The binder covered a patch of thioredoxin from Eubacteriaceae made up of a helix end, a hydrophobic loop and a neighbouring strand. It was a nanobody, numbered here sequentially along its chain. All structures and binding effects described here came from computation rather than measurement.

Target sequence: MKQFRDISDIKEAICQDNFFILVFSSSNCNVCISVKENIQHLLNKYPYLNFYQVPIDELPAASGDFLVFTVPTVALFHQGKEVYRASRFIPFKELEDKILFYNENL

Starting nanobody: QVQLQESGGGLVQAGGSLRLSCAASGRTDSIEYIGWFRKAPGKEREFVAAINWSDDSTYYADSVKGRFAFSRDNAKNTVYLQMNSLKPEDTAVYYCVALTVSTDPDDPGKVHFYWGQGTQVTVSS

At the start, target F69 lay among binder Y33, F37, F47, A50, V97, L99 and F113, while target L67 met binder F37, F113 and W115. Below, target residues are labelled as such, and all others belong to the binder.

With G35Y+Y59F, the nanobody was predicted to bind far more loosely. G35 in CDR1 had grazed target F69, and Y59 in CDR2 had rested against target T70 and R88. No reliable pose emerged. A tyrosine in place of glycine may have crowded the site, but its effect could not be separated from the loss of the Y59 hydroxyl.

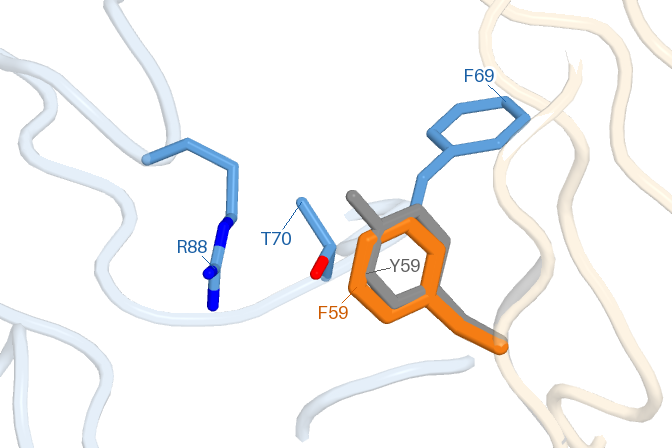
Y59F overlaid near target F69, T70 and R88, with the old side chain gray, the new one orange and target residues blue. Dashes in these pictures mark polar contacts in a single prediction; a bond that most other predictions lack is treated as absent in the text.

The P108I change seemed to hurt predicted binding badly. This CDR3 proline had only brushed target K98, and the variant could not be placed with confidence. So slight a contact hardly explained the loss, suggesting that the proline mattered for loop shape.

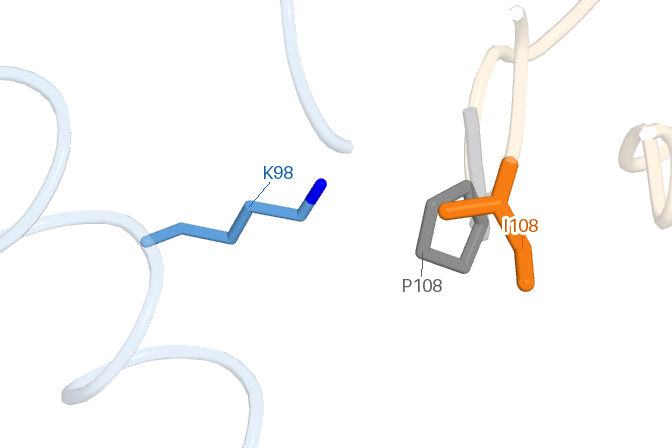
P108I overlaid near target K98.

The Y33T+V111I+F113Y variant was predicted to associate much less readily than the starting design. Y33 had lain against target F69, T70 and S87, V111 against target R85, and F113 against target L67 and F69. Three packing residues changed together and no dependable pose remained, so none could be singled out.

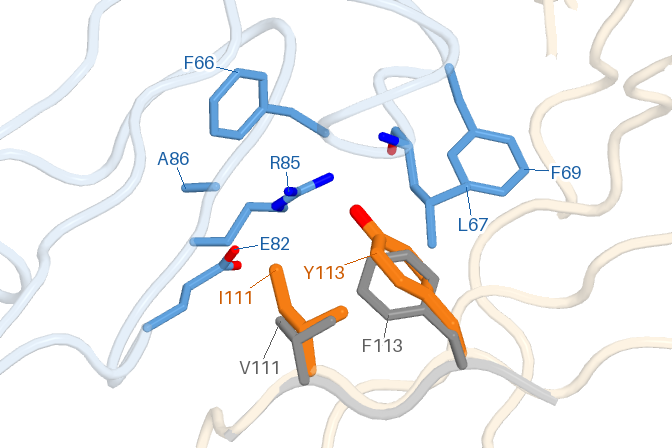
F113Y and V111I overlaid near target L67, F69, E82 and R85.

As a result of G109N, predicted affinity rose. The CDR3 glycine had skimmed target Y84 and R85, whereas the asparagine only skimmed target K81. V111 gained packing on target Y84, and V97 left target F69. The benefit probably came from a resettled loop more than from the amide itself. G109N was carried forward.

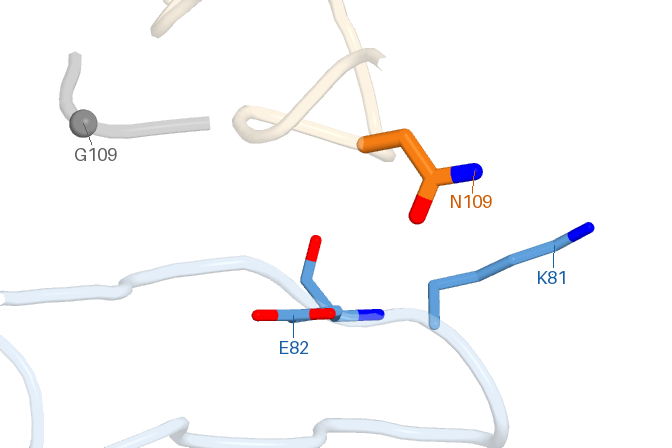
G109N overlaid near target K81 and E82.

The sequence containing I34W+L99I bound far more loosely in the prediction, without a credible pose. I34 in CDR1 had been at the fringe of target F69, while L99 in CDR3 had pressed on target F69 and R85. Either the bulky indole or isoleucine's branch close to the backbone may have disturbed that packing.

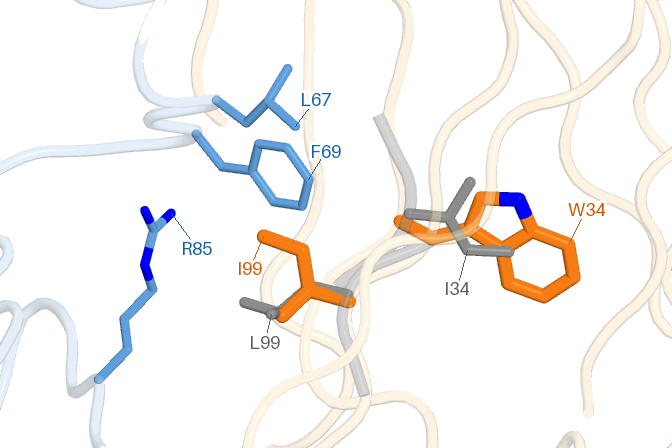
L99I and I34W overlaid near target L67, F69 and R85.

With Y33H+Y59R+P108V, predicted binding was about as tight as for the best design so far. H33 retained target F69 and T70 but lost target S87. R59 exchanged the tyrosine's packing for hydrogen bonds to target S63 and the backbone of target V68 and F69, and the V108 backbone bonded to target K98. K110 gained a salt bridge to target E94, but F47 lost target F69. Gains and losses apparently balanced, and the substitutions were not kept.

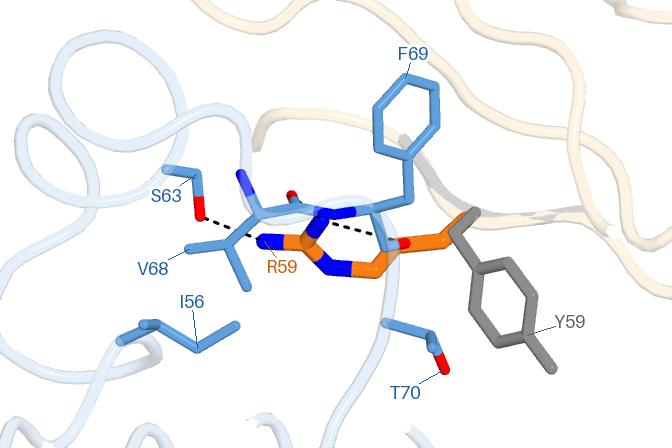
Y59R overlaid near target S63, V68 and F69.

The G35P+Y59T+V111L change seemed very damaging to predicted binding, and no pose was trustworthy. G35 had bordered target F69, Y59 had covered target T70 and R88, and V111 had sat on target E82 and Y84. Proline restricts the backbone, threonine has less reach than tyrosine, and leucine is longer than valine, so any could have contributed.

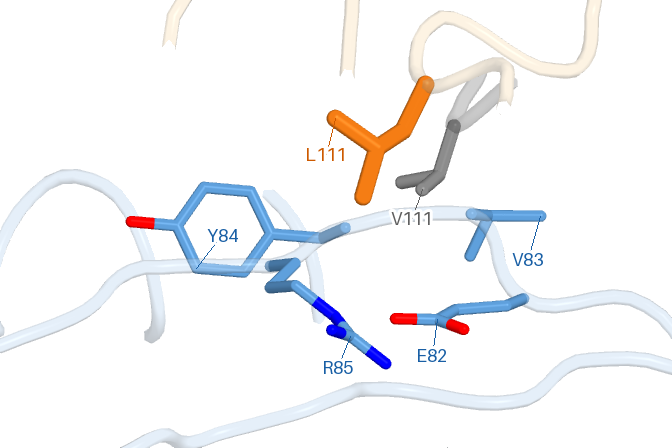
V111L overlaid near target E82, V83, Y84 and R85.

The K110E variant was predicted to associate about as readily as the best design so far. The CDR3 lysine had leaned on target V83, while the glutamate made no lasting contact. N109 picked up packing on target Y84 and a hydrogen bond to target E94, and V111 lost target E82. Charge at position 110 seemed to matter little, and the lysine stayed.

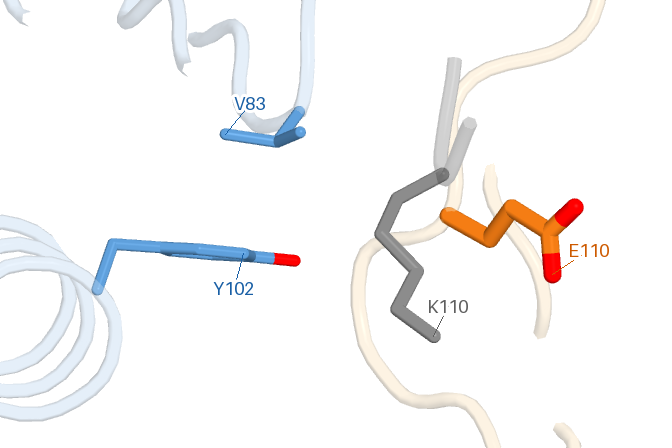
K110E near target V83 and Y102.

As a result of A50Y+N109W+F113L, much of the predicted affinity was lost. A50 in CDR2 had sat against target F69, N109 had been just within reach of target K81, and F113 had covered target L67. No convincing pose was found. Two large rings may have lacked room, or the smaller leucine may have covered target L67 poorly.

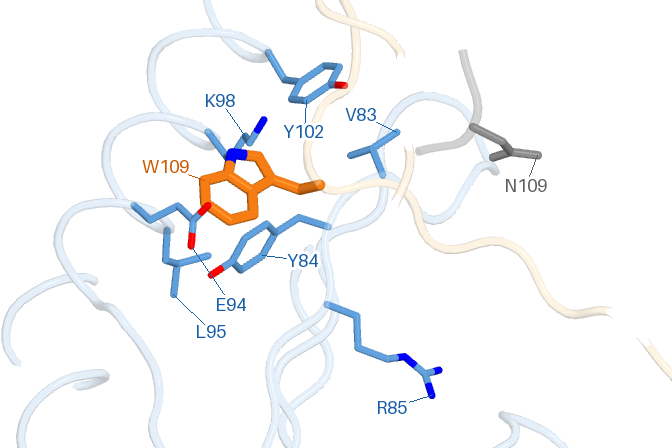
N109W overlaid near target Y84, R85, E94 and K98.

The sequence containing I34V+N109G+F113Y bound more tightly in the prediction. V34, like the isoleucine, only grazed target F69. The restored G109 formed a backbone-to-backbone hydrogen bond with target R85. Y113 kept the ring's contact with target L67 and added hydrogen bonds to target E82 and R85, a plausible advantage where a greasy patch meets charged residues. D107 gained a salt bridge to target K98, although V111 lost packing on target E82 and Y84.

No single substitution could take the credit, and all three were carried forward. F113Y had also been in an unsuccessful variant, and undoing the helpful G109N showed how much these effects seemed to depend on context.

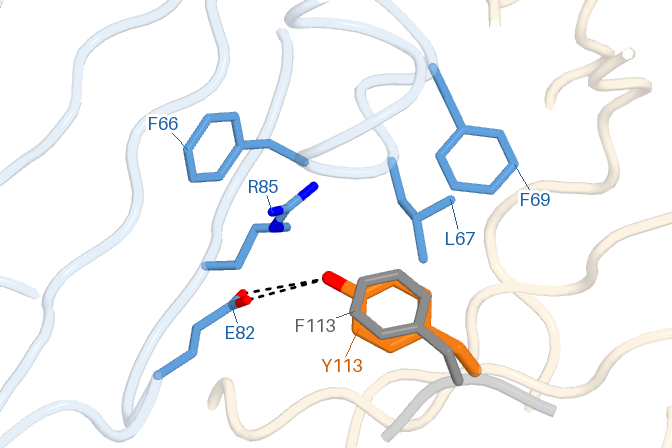
F113Y near target L67, E82 and R85.

With V101I+Y113R, the nanobody was predicted to bind more tightly than the best design so far. In CDR3, V101 had made no stable contact, whereas the longer isoleucine reached target R85. R113 gave up packing on target L67 but formed a salt bridge with target E82 and a hydrogen bond to the backbone of target F66. These gains may have outweighed its closeness to the positive target R85. The pose shifted, with F47 gaining target G64 and L67, and F37 moving from target G64 and F69 to target D65. Both substitutions were kept.

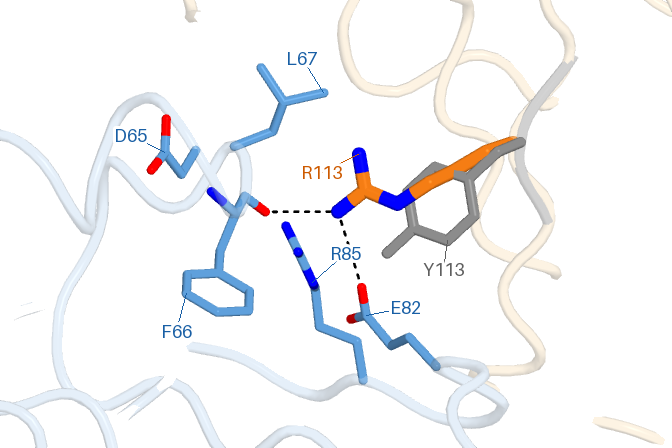
Y113R overlaid near target F66, L67, E82 and R85.

The L99W+D107N+G109Y change seemed to weaken predicted binding severely, leaving no reliable pose. L99 had lain on target L67, D107 had paired with target K98, and G109 had bonded to the backbone of target R85. Removing the charge and adding two bulky rings put all three interactions at risk.

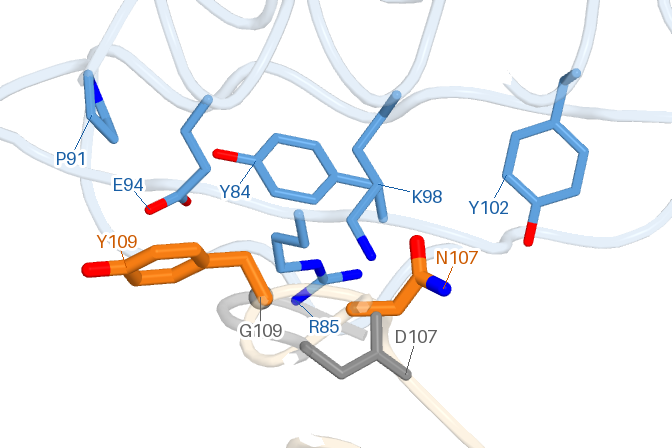
G109Y and D107N overlaid near target R85, E94 and K98.

The P108F variant was predicted to associate far less readily and could not be placed reliably. The proline had by then been resting on target E94. Since isoleucine had also fared badly here, while valine was tolerated alongside other substitutions, this position may have room only for compact side chains.

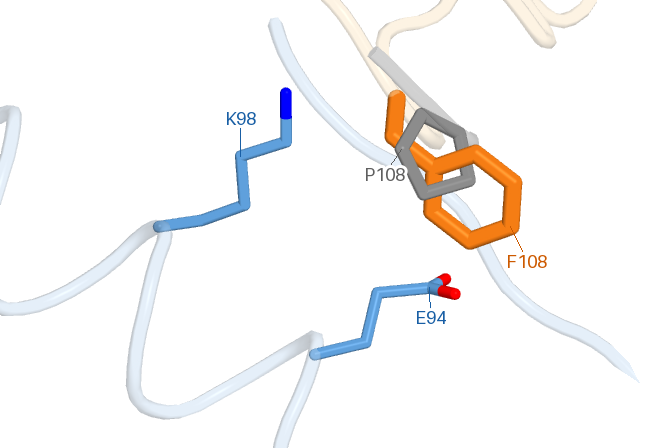
P108F overlaid near target E94 and K98.

As a result of L99I+R113L, predicted affinity fell sharply, with no dependable pose. Leucine at 113 could supply neither the salt bridge to target E82 nor the hydrogen bond to target F66. L99, which had packed against target L67, was also reshaped. L99I had now appeared in two poor variants, though never alone.

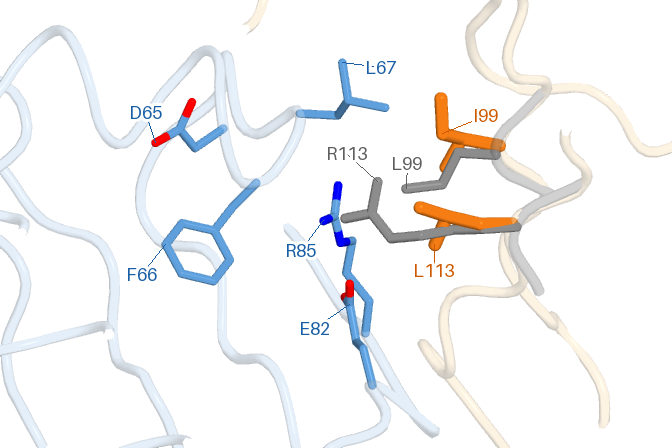
R113L and L99I overlaid near target F66, L67, E82 and R85.

The sequence containing V34I+H112F bound much more loosely in the prediction and had no credible pose. Neither V34 nor H112 in CDR3 had held a persistent contact with the target, so the contacts did not explain the result. An indirect effect on loop shape was possible.

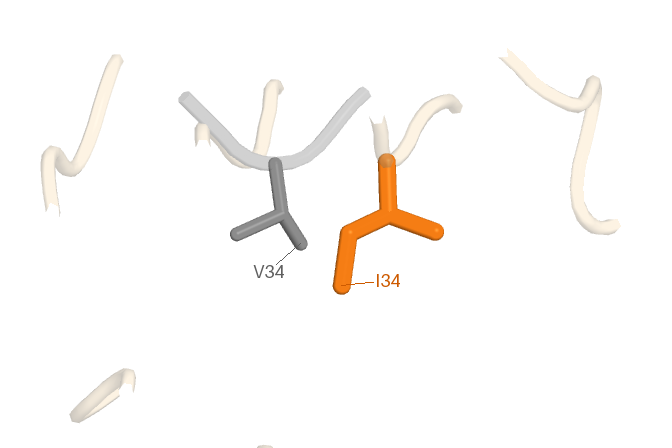
V34I, with no target residue close enough to be drawn.

With Y59L+V111I, predicted binding was far looser, and the pose was uncertain. Y59 had packed against target F69. V111 had fitted along target E82, V83, Y84 and R85, with its backbone bonded to that of target V83. An extra carbon might have pushed these backbones apart. Every variant that enlarged V111 fared badly, but each also carried other substitutions.

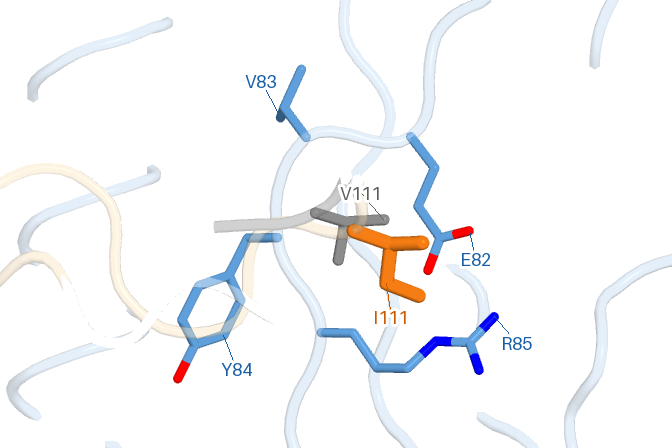
V111I overlaid near target E82, V83, Y84 and R85.

The D107P change seemed to hurt predicted binding greatly. The aspartate's salt bridge to target K98 disappeared, and the proline found no lasting partner. P108 also lost target E94, and G109 lost its backbone bond to target R85. Both the missing charge and the stiffer backbone may have pulled this stretch of CDR3 away.

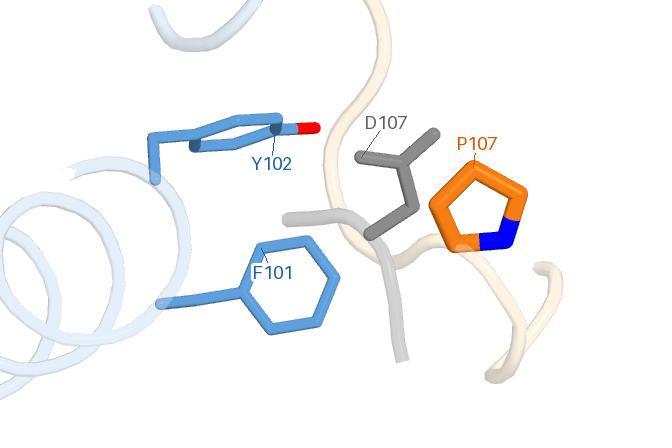
D107P overlaid near target F101 and Y102.

The Y59N+I101L variant was predicted to associate much less readily than the best design so far. N59 replaced ring packing on target F69 with a hydrogen bond to its backbone, and L101 lost the isoleucine's contact with target R85. The pose shifted, with F37 returning to target G64 and F69 and F47 leaving target G64 and L67. The new hydrogen bond apparently did not make up for the lost packing.

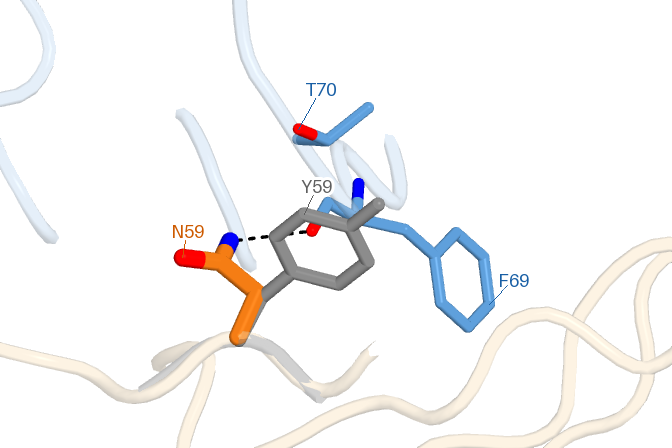
Y59N overlaid near target F69 and T70.

As a result of T100V+D107E, predicted affinity dropped steeply, and no convincing pose remained. T100 in CDR3 had no regular contact with the target, while D107 had paired with target K98. Glutamate kept the charge, so its extra length, or an indirect effect of losing the threonine hydroxyl, may have been responsible.

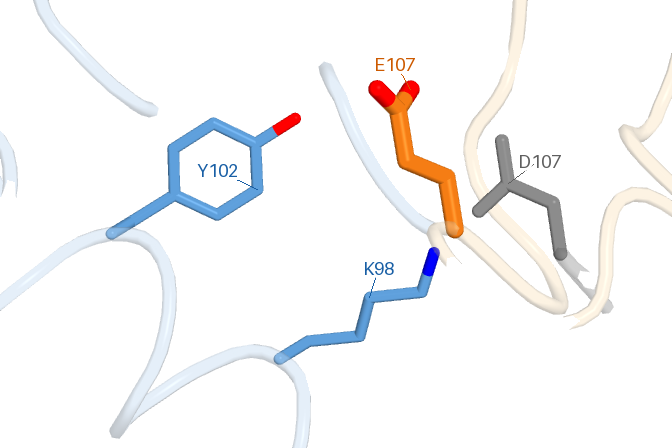
D107E overlaid near target K98 and Y102.

The best design overall was the one made by V101I+Y113R, which differed from the start by I34V+V101I+F113R. It was predicted to bind far better than the starting nanobody, with a confidently modelled interface.

Final nanobody: QVQLQESGGGLVQAGGSLRLSCAASGRTDSIEYVGWFRKAPGKEREFVAAINWSDDSTYYADSVKGRFAFSRDNAKNTVYLQMNSLKPEDTAVYYCVALTISTDPDDPGKVHRYWGQGTQVTVSS

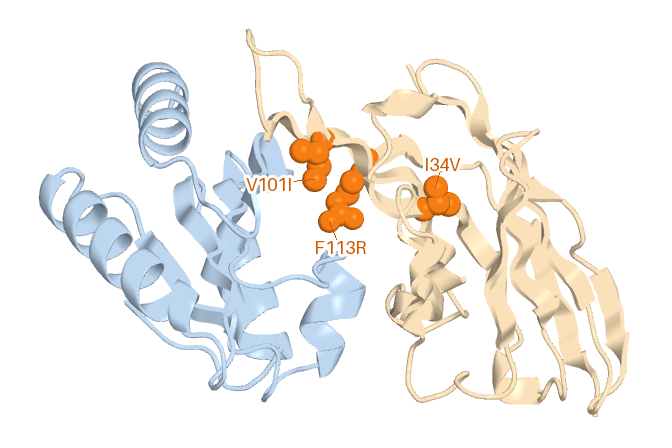
The whole final complex, with the target pale blue, the binder pale orange and side chains that differ from the start as orange spheres.

The predictions favored hydrophobic cover for the target's loop, with Y33, F47, A50 and Y59 around target F69, and F37, F47 and L99 on target L67. Along the target's strand, they favored small residues that let the backbones pair, G109 with target R85 and V111 with target V83, plus I101 packed on target R85. Complementary charges bordered these contacts: R113 with target E82, D107 with target K98, and framework E44 with target K11.

The clearest things to avoid, each predicted to be costly on its own, were isoleucine or phenylalanine at 108 and proline at 107. Combined substitutions also argued, less firmly, against replacing G35 or L99, enlarging V111, putting aromatic rings at 109, or placing short side chains at 59.